The target is a bacterial STAS domain-containing protein: MNLALNSSSLTSELAPGVSKPSTIVLQPSGALDRESREHFQQTLEEALDQAIEGVIVDLIWVEAIDAEGVTALVAGIEKAASLGKAISFQSMSHSTRIAMEAEWDRQRAIRFGSWSDRFKADLEHFLDNLAQ

The starting design is a 90-residue minibinder: MDALEVLLYLVKDKGVEKAGVVTEIDGKYYFVTLLIFEKNGKSKMDLTIYEYDPKNNQPINFVYEEVMDEEDYENLTVEDLKKILKEALQ

This is the structural model for those sequences.
Amino acid sequence: MNLALNSSSLTSELAPGVSKPSTIVLQPSGALDRESREHFQQTLEEALDQAIEGVIVDLIWVEAIDAEGVTALVAGIEKAASLGKAISFQSMSHSTRIAMEAEWDRQRAIRFGSWSDRFKADLEHFLDNLAQ
Amino acid sequence: MDALEVLLYLVKDKGVEKAGVVTEIDGKYYFVTLLIFEKNGKSKMDLTIYEYDPKNNQPINFVYEEVMDEEDYENLTVEDLKKILKEALQ
């Protein structure tokens, strides 16, 4: 009987065997603000879940980022760290980088203990504080 | 989900205008992108495929590009993408 042959969803491998994505690149557009934050953060977190190695967020099409947008980007960093995956940002404006570093430092000041090696700069800073 | 399933999900279901995936096929790495854009008031989708160097994290060779009208890409399935990829890699 050829019932398995009639279930063509199982035969998608006629095309090349495509693996799970090692890296996902997201290029959001428009504004990263209160209106878009929840949807963007969910999309980024889903991409981090799916990617084996990590996610690249390219901000080249982003016209504006406010404090809500910064919060979403920082949440992505925290999610990537919890999964042991990489995240990187491209086309980030200087002001956005400063705002992200400030928000990241604020959250790190609340949390201490062993930091992930994937956040080498934060680990070195934390170790300097522990030497005191 | 495989890389093309994730890619199509991100663009069609999550509304990301451009996304790309790095995936391995038969021992080689590829970077596959979808970009939604507008030309002359009409929405279109660009599908681009590059060979990818995972050691240096960058595309290295162009393989294929196709631009689809809205009617075509709205009906695009994962199986269609796999066929396009198969033909492009031959």
């Amino acid at each position: 009987m050829n019932l398995a042959l009639n279930s063509s969803s199982l035969t998608s491998e006629l095309a090349p065997g495509v693996s799970k994505p090692s890296t996902i690149v997201l290029q959001p557009s428009g504004a990263l603000d209160r209106e878009s934050r929840e949807h963007f953060q969910q999309t980024l977190e889903e991409a981090l879940d799916q990617a084996i190695e990590g996610v690249i967020v390219d901000l080249i099409w982003v016209e504006a980022i406010d404090a809500e947008g910064v919060t979403a980007l920082v949440a992505g960093i925290e999610k990537a760290a919890s999964l042991g995956k990489a995240i990187s940002f491209q086309s980030m404006s200087h002001s956005t980088r400063i705002a992200m570093e400030a928000e990241w430092d604020r959250q790190r000041a609340i949390r201490f203990g062993s930091w992930s090696d994937r956040f080498k700069a934060d680990l070195e800073h934390f170790l300097d504080n522990l030497a005191q | 989900m495989d890389a093309l399933e994730v890619l199509l999900y991100l663009v069609k279901d999550k509304g990301v205008e451009k996304a790309g995936v790095v995936t391995e096929i038969d021992g080689k790495y590829y970077f596959v992108t979808l970009l939604i854009f507008e030309k002359n008031g009409k929405s279109k989708m660009d599908l681009t495929i590059y060979e990818y160097d995972p050691k240096n994290n960058q595309p290295i060779n162009f393989v294929y590009e196709e631009v689809m009208d809205e009617e075509d890409y709205e009906n695009l399935t994962v199986e269609d993408l796999k066929k396009i990829l198969k033909e492009a890699l031959q």

The site comprises a target strand running from S22 to L26, the loop leading into it, and a neighbouring helix bearing H39, T43, E46 and Q50. The binder's first strand pairs with the target strand through backbone hydrogen bonds, while its first helix lies against the loop and helix. All structures and outcomes here come from computation, and none has been measured experimentally. Each trial modifies the incumbent, the best design so far, and mutation positions always refer to the binder.

Trial 1 changes M to Q at position 1 and E to D at position 24, and comes out far behind in the prediction. In the incumbent, M1 rests on target Q50, and the backbone of E24 hydrogen-bonds to target S19. Both replacements are modest, yet the variant cannot be placed reliably, and the old contacts do not explain why.

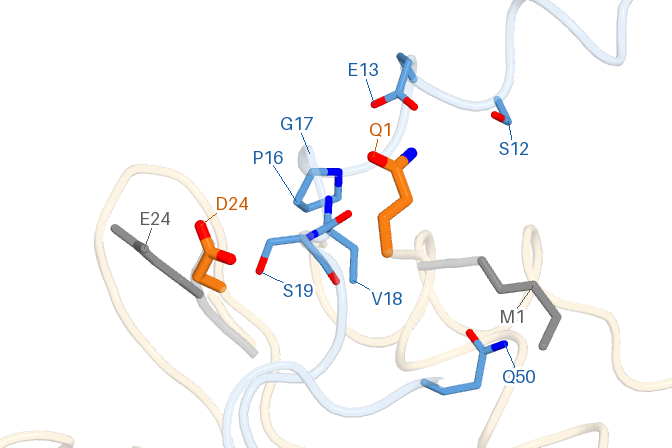
M to Q at position 1 and E to D at position 24, overlaid on the earlier pose near target S19 and Q50, with old side chains gray, new ones orange and target residues blue. Throughout, dashed lines are the polar contacts of just the one model drawn; the text goes by what most predictions agree on, which may be fewer bonds.

Trial 2 makes four mutations: A to V at position 3, Y to K at 9, L to Y at 10 and A to S at 19. The prediction puts it far behind, with no dependable binding mode. Y9 had hydrogen-bonded to target E46, while L10 and, marginally, A19 met target L26. Adding hydroxyl groups beside that leucine may be costly, though no mutation is isolated.

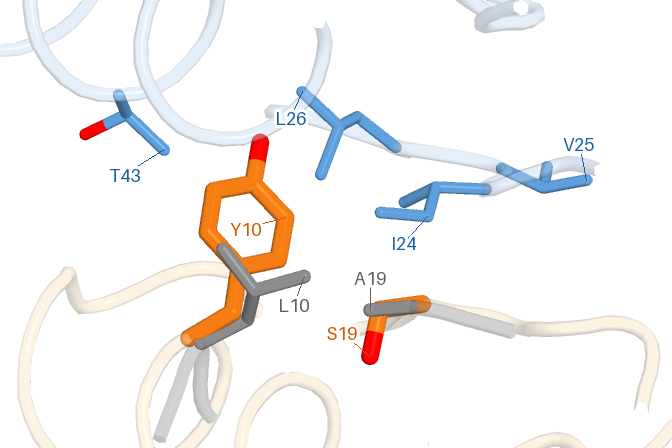
L to Y at position 10 and A to S at position 19, overlaid on the earlier pose beside target I24, V25 and L26.

With V to F at position 21 and F to M at 31, trial 3 falls far behind. The original side chains sit against target P21 and V25, respectively. Both replacements are hydrophobic, but the model settles on no pose, which suggests that shape matters here as well as greasiness.

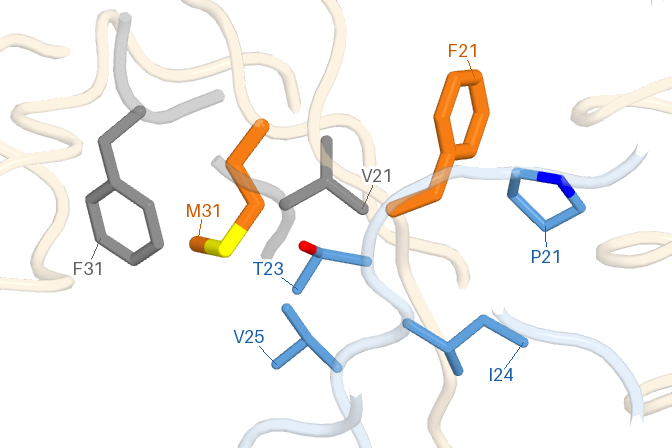
V to F at position 21 and F to M at position 31, with target P21, T23, I24 and V25.

Trial 4 combines A to E at position 3, L to K at 10, E to D at 79 and L to W at 85. It also comes out far behind, its placement uncertain. A3 and L10 had nestled against target P21 and L26, where charges would plausibly lose water without gaining a partner. Positions 79 and 85 had little or no contact.

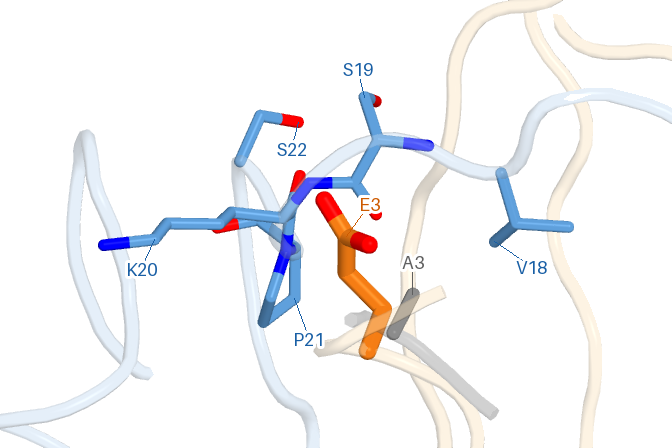
A to E at position 3, overlaid on the earlier pose near target S19, K20 and P21.

In trial 5, M to H at position 1 and A to P at 19 leave the design far behind and without a trustworthy pose. The methionine that met target Q50 is gone, and proline enters the pairing strand. Lacking an amide hydrogen and restricting the backbone, proline may distort that strand.

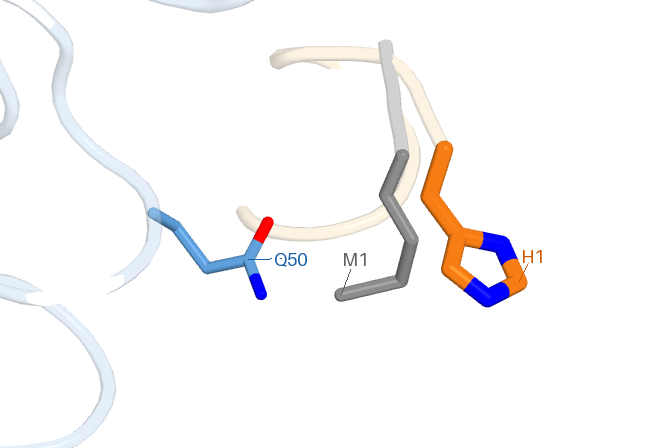
M to H at position 1, overlaid on the earlier pose beside target Q50.

Trial 6 changes K to L at position 14 and E to D at 24, and comes out ahead in the prediction. K14 had touched target T43 and formed a salt bridge with E46. Leucine instead lies against E46 and keeps the backbone hydrogen bond to H39, while binder V16 now reaches T43. D24 preserves the backbone bonds to target S19.

The gain comes despite binder V6 losing target I24, L10 losing L26 and Y9 losing its hydrogen bond to E46. Exposed salt bridges often contribute little, so nonpolar cover of the target helix may be worth more, although leucine is not tested alone. The shared aspartate also casts suspicion on Q1 in trial 1. Both mutations enter the incumbent.

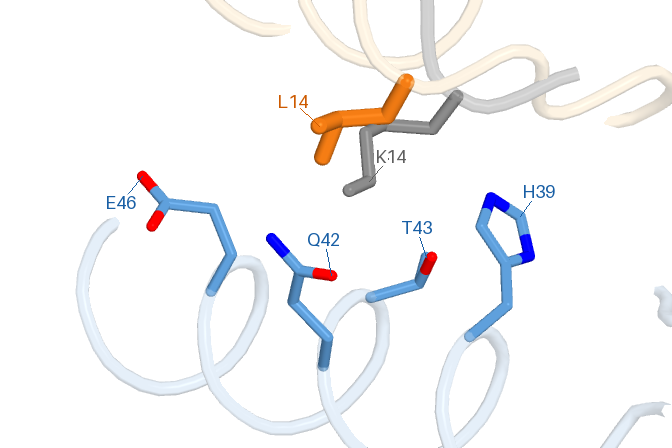
K to L at position 14, with target H39, Q42, T43 and E46.

Trial 7 brings L to V at position 4, V to I at 6, K to F at 18 and V to K at 21. It finishes behind, in a different pose. K18 had paired with target Q27 and leaned on W61, whereas F18 meets I77 and F89. Binder I6 moves from target P21 and Q50 to E53, K21 moves from P21 to G84 and A86, and position 4 loses V18. The new aromatic ring may favor a competing hydrophobic patch.

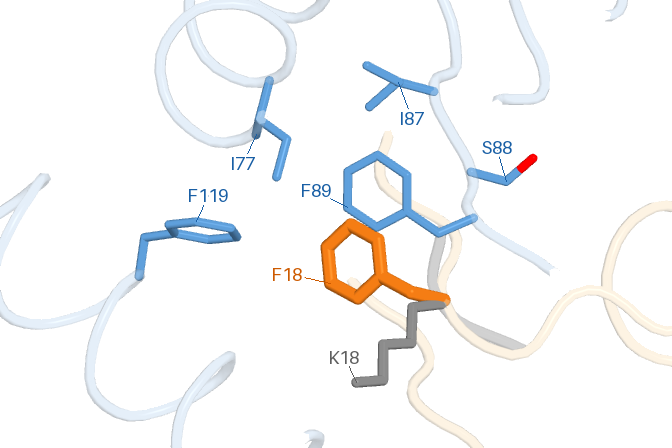
K to F at position 18, with the old binder overlaid on the new pose near target I77, I87 and F89.

Trial 8 changes Y to H at position 29, Y to W at 73, L to V at 81 and K to E at 83. The prediction places it ahead, and all four are carried forward. Y29 had only grazed target S22, and none of the new residues holds a lasting contact. The interface offers no explanation, so an effect on the binder's own fold is a possibility.

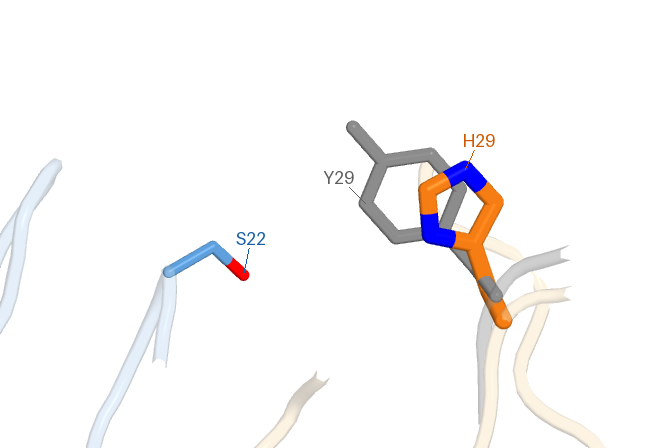
Y to H at position 29, with target S22.

I to F at position 25 and D to L at 26 put trial 9 far behind, with no reliable pose. I25 had fitted against target V18, while D26 touched P16 and hydrogen-bonded to the G17 backbone. Leucine's side chain cannot hydrogen-bond and is less suited to tight turns, so the grip on the target loop may suffer.

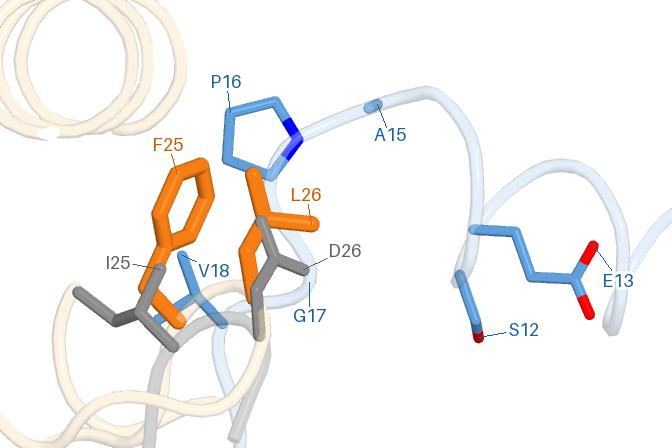
I to F at position 25 and D to L at position 26, overlaid on the earlier pose near target P16, G17 and V18.

Trial 10, with A to I at position 19 and L to F at 85, comes out ahead. Alanine scarcely reached target V25 and L26, but isoleucine settles against I24 and L26. Its branched, nonpolar side chain suits both a strand and these neighbours, making it the likelier contributor, since F85 gives up leucine's faint contact with target V18. Elsewhere, binder L10 gains target E46 and M1 slips from Q50. Both mutations are kept.

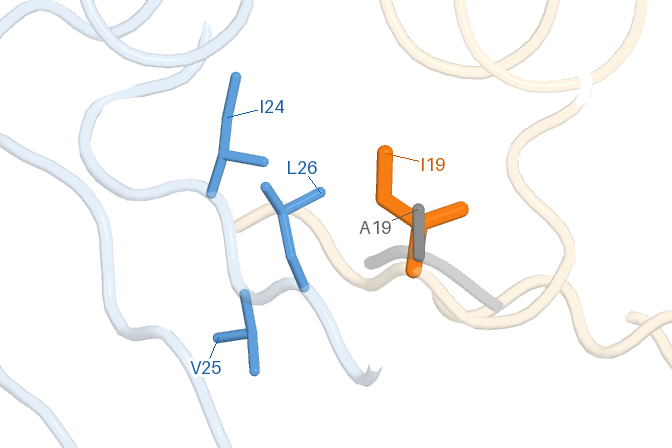
A to I at position 19, with target I24, V25 and L26.

Trial 11 changes L to M at position 14, V to I at 16, I to M at 19 and V to A at 22. It lands far behind, and no pose is convincing. The original residues cover target E46, T43, I24 with L26, and T23, respectively. Positions 19 and 22 both lose the branching that favors strands, which could loosen the pairing.

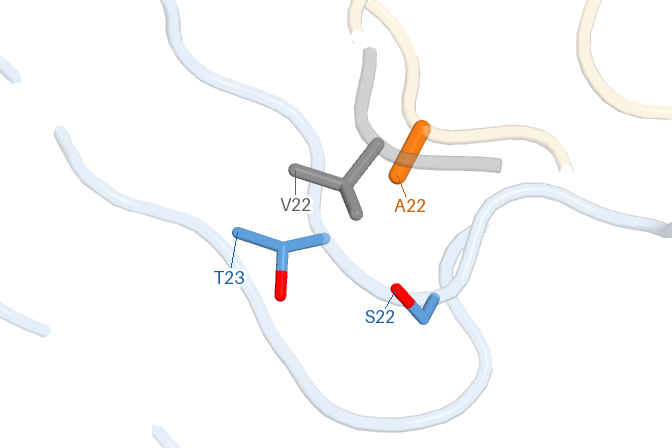
V to A at position 22, overlaid on the earlier pose beside target S22 and T23.

For trial 12, M to E at position 1 and K to Y at 18, the prediction is far behind the incumbent's. M1 had only brushed the target, whereas K18 lay along target Q27 and W61. That makes the tyrosine a suspect, but the variant's placement is too uncertain to tell.

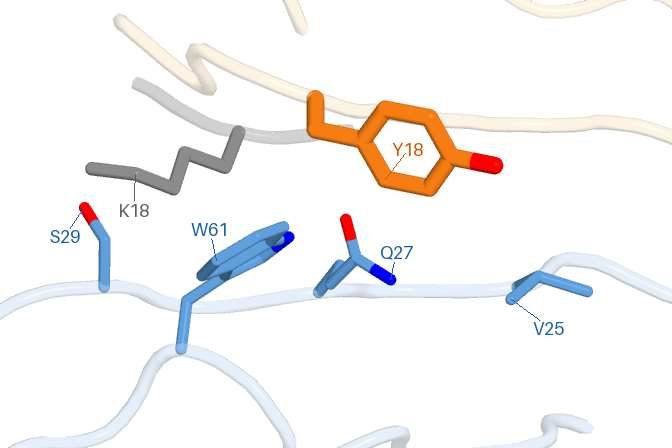
K to Y at position 18, with target V25, Q27, S29 and W61.

Trial 13 pairs L to A at position 14 with D to P at 24 and drops far behind, lacking a credible pose. Alanine offers little to replace leucine's contact with target E46. Proline removes the amide hydrogen from a backbone that bonded to target S19. Either could account for the loss.

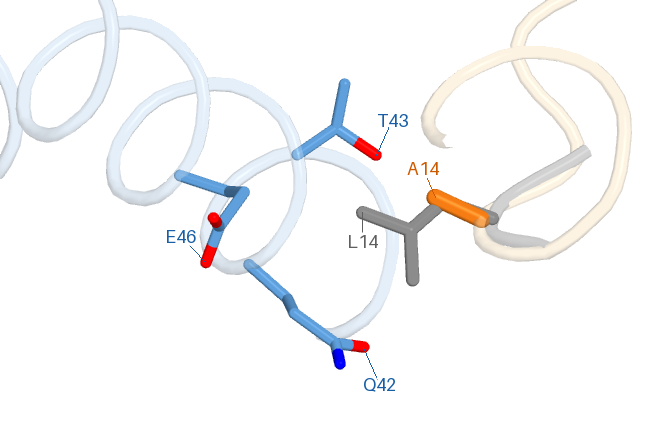
L to A at position 14, overlaid on the earlier pose near target Q42, T43 and E46.

V to I at position 16 and K to E at 18 make up trial 14, which comes out far behind. I16 still touches target T43. E18 keeps the backbone pairing and side-chain contact with Q27, and hydrogen-bonds to W61 where lysine had leaned on it. These contacts do not explain the drop, though reversing the charge may be unfavorable on this generally acidic target.

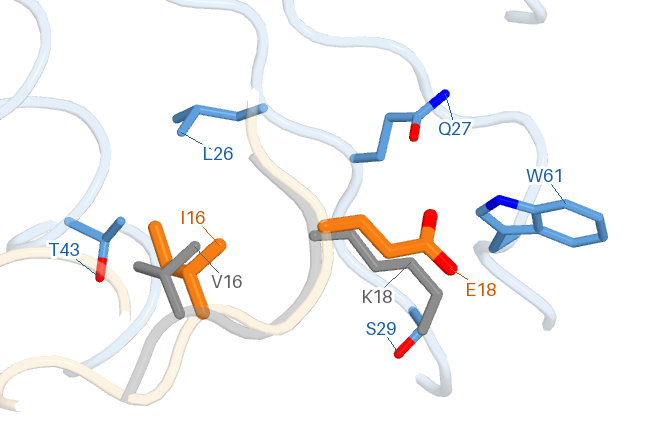
V to I at position 16 and K to E at position 18, with target Q27, T43 and W61.

Trial 15 introduces K to W at position 18 and G to F at 20, and ends far behind in another pose. The backbone bonds to target Q27 and V25 give way to bonds with F89 and I87. W18 lies among target M92, R97, M100 and E101, and F20 against I77, I87 and F89. As in trial 7, aromatic bulk seems to steer the strand to another surface without improving predicted binding.

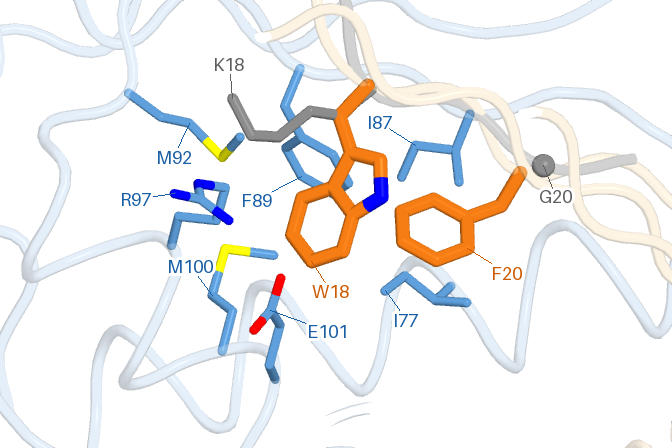
K to W at position 18 and G to F at position 20, with the old binder overlaid on the new pose near target I87, F89 and M100.

Trial 16 changes M to Q at position 1, A to Y at 3, K to Y at 18 and F to R at 31. It comes out far behind, with the complex unresolved. Tyrosine may crowd the spot where A3 met target S19 and P21, and arginine brings a charge to where F31 covered target V25. The lysine beside target W61 is lost too, so the cause cannot be singled out.

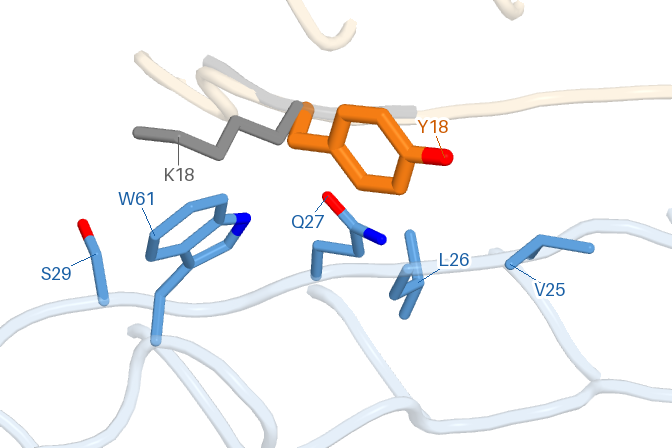
K to Y at position 18, overlaid on the earlier pose near target Q27, S29 and W61.

The best design is that of trial 10, which carries the mutations of trials 6, 8 and 10. It comes out far ahead of the start in the prediction, and its interface is modelled with confidence: MDALEVLLYLVKDLGVEKIGVVTDIDGKHYFVTLLIFEKNGKSKMDLTIYEYDPKNNQPINFVYEEVMDEEDWENLTVEDVKEIFKEALQ

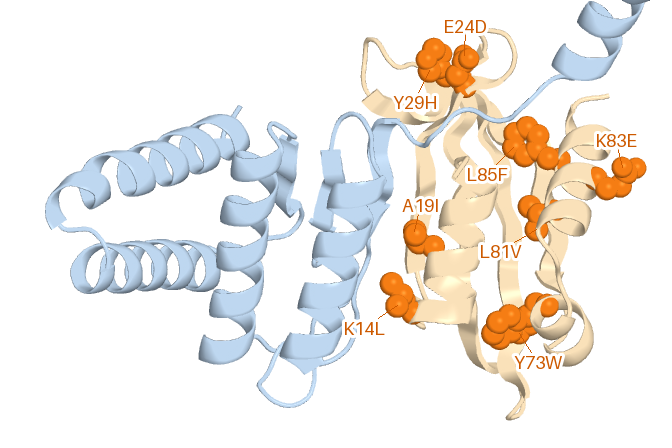
The final complex, with the target pale blue, the binder pale orange and side chains that differ from the start as orange spheres.

For this target, the predictions favor a binder strand, positions 18 to 24, whose backbone bonds to target Q27, V25, T23, S22 and S19. Along it they favor lysine at 18 beside target W61, isoleucine at 19 against I24 and L26, glycine at 20, and valines at 21 and 22 against P21 and T23. Binder L14 and V16 cover target E46 and T43, with no need for a salt bridge from position 14. A small residue at 3 fits target P21, aliphatic residues at 4 and 25 meet V18, aspartate at 26 sits by P16, and phenylalanine at 31 covers V25.

The predictions disfavor proline in the pairing strand, aromatic bulk at 18, 20 or 21, an acid at 18, and charges against the nonpolar patches. Because mutations always came in groups, these preferences remain inferences at any single position.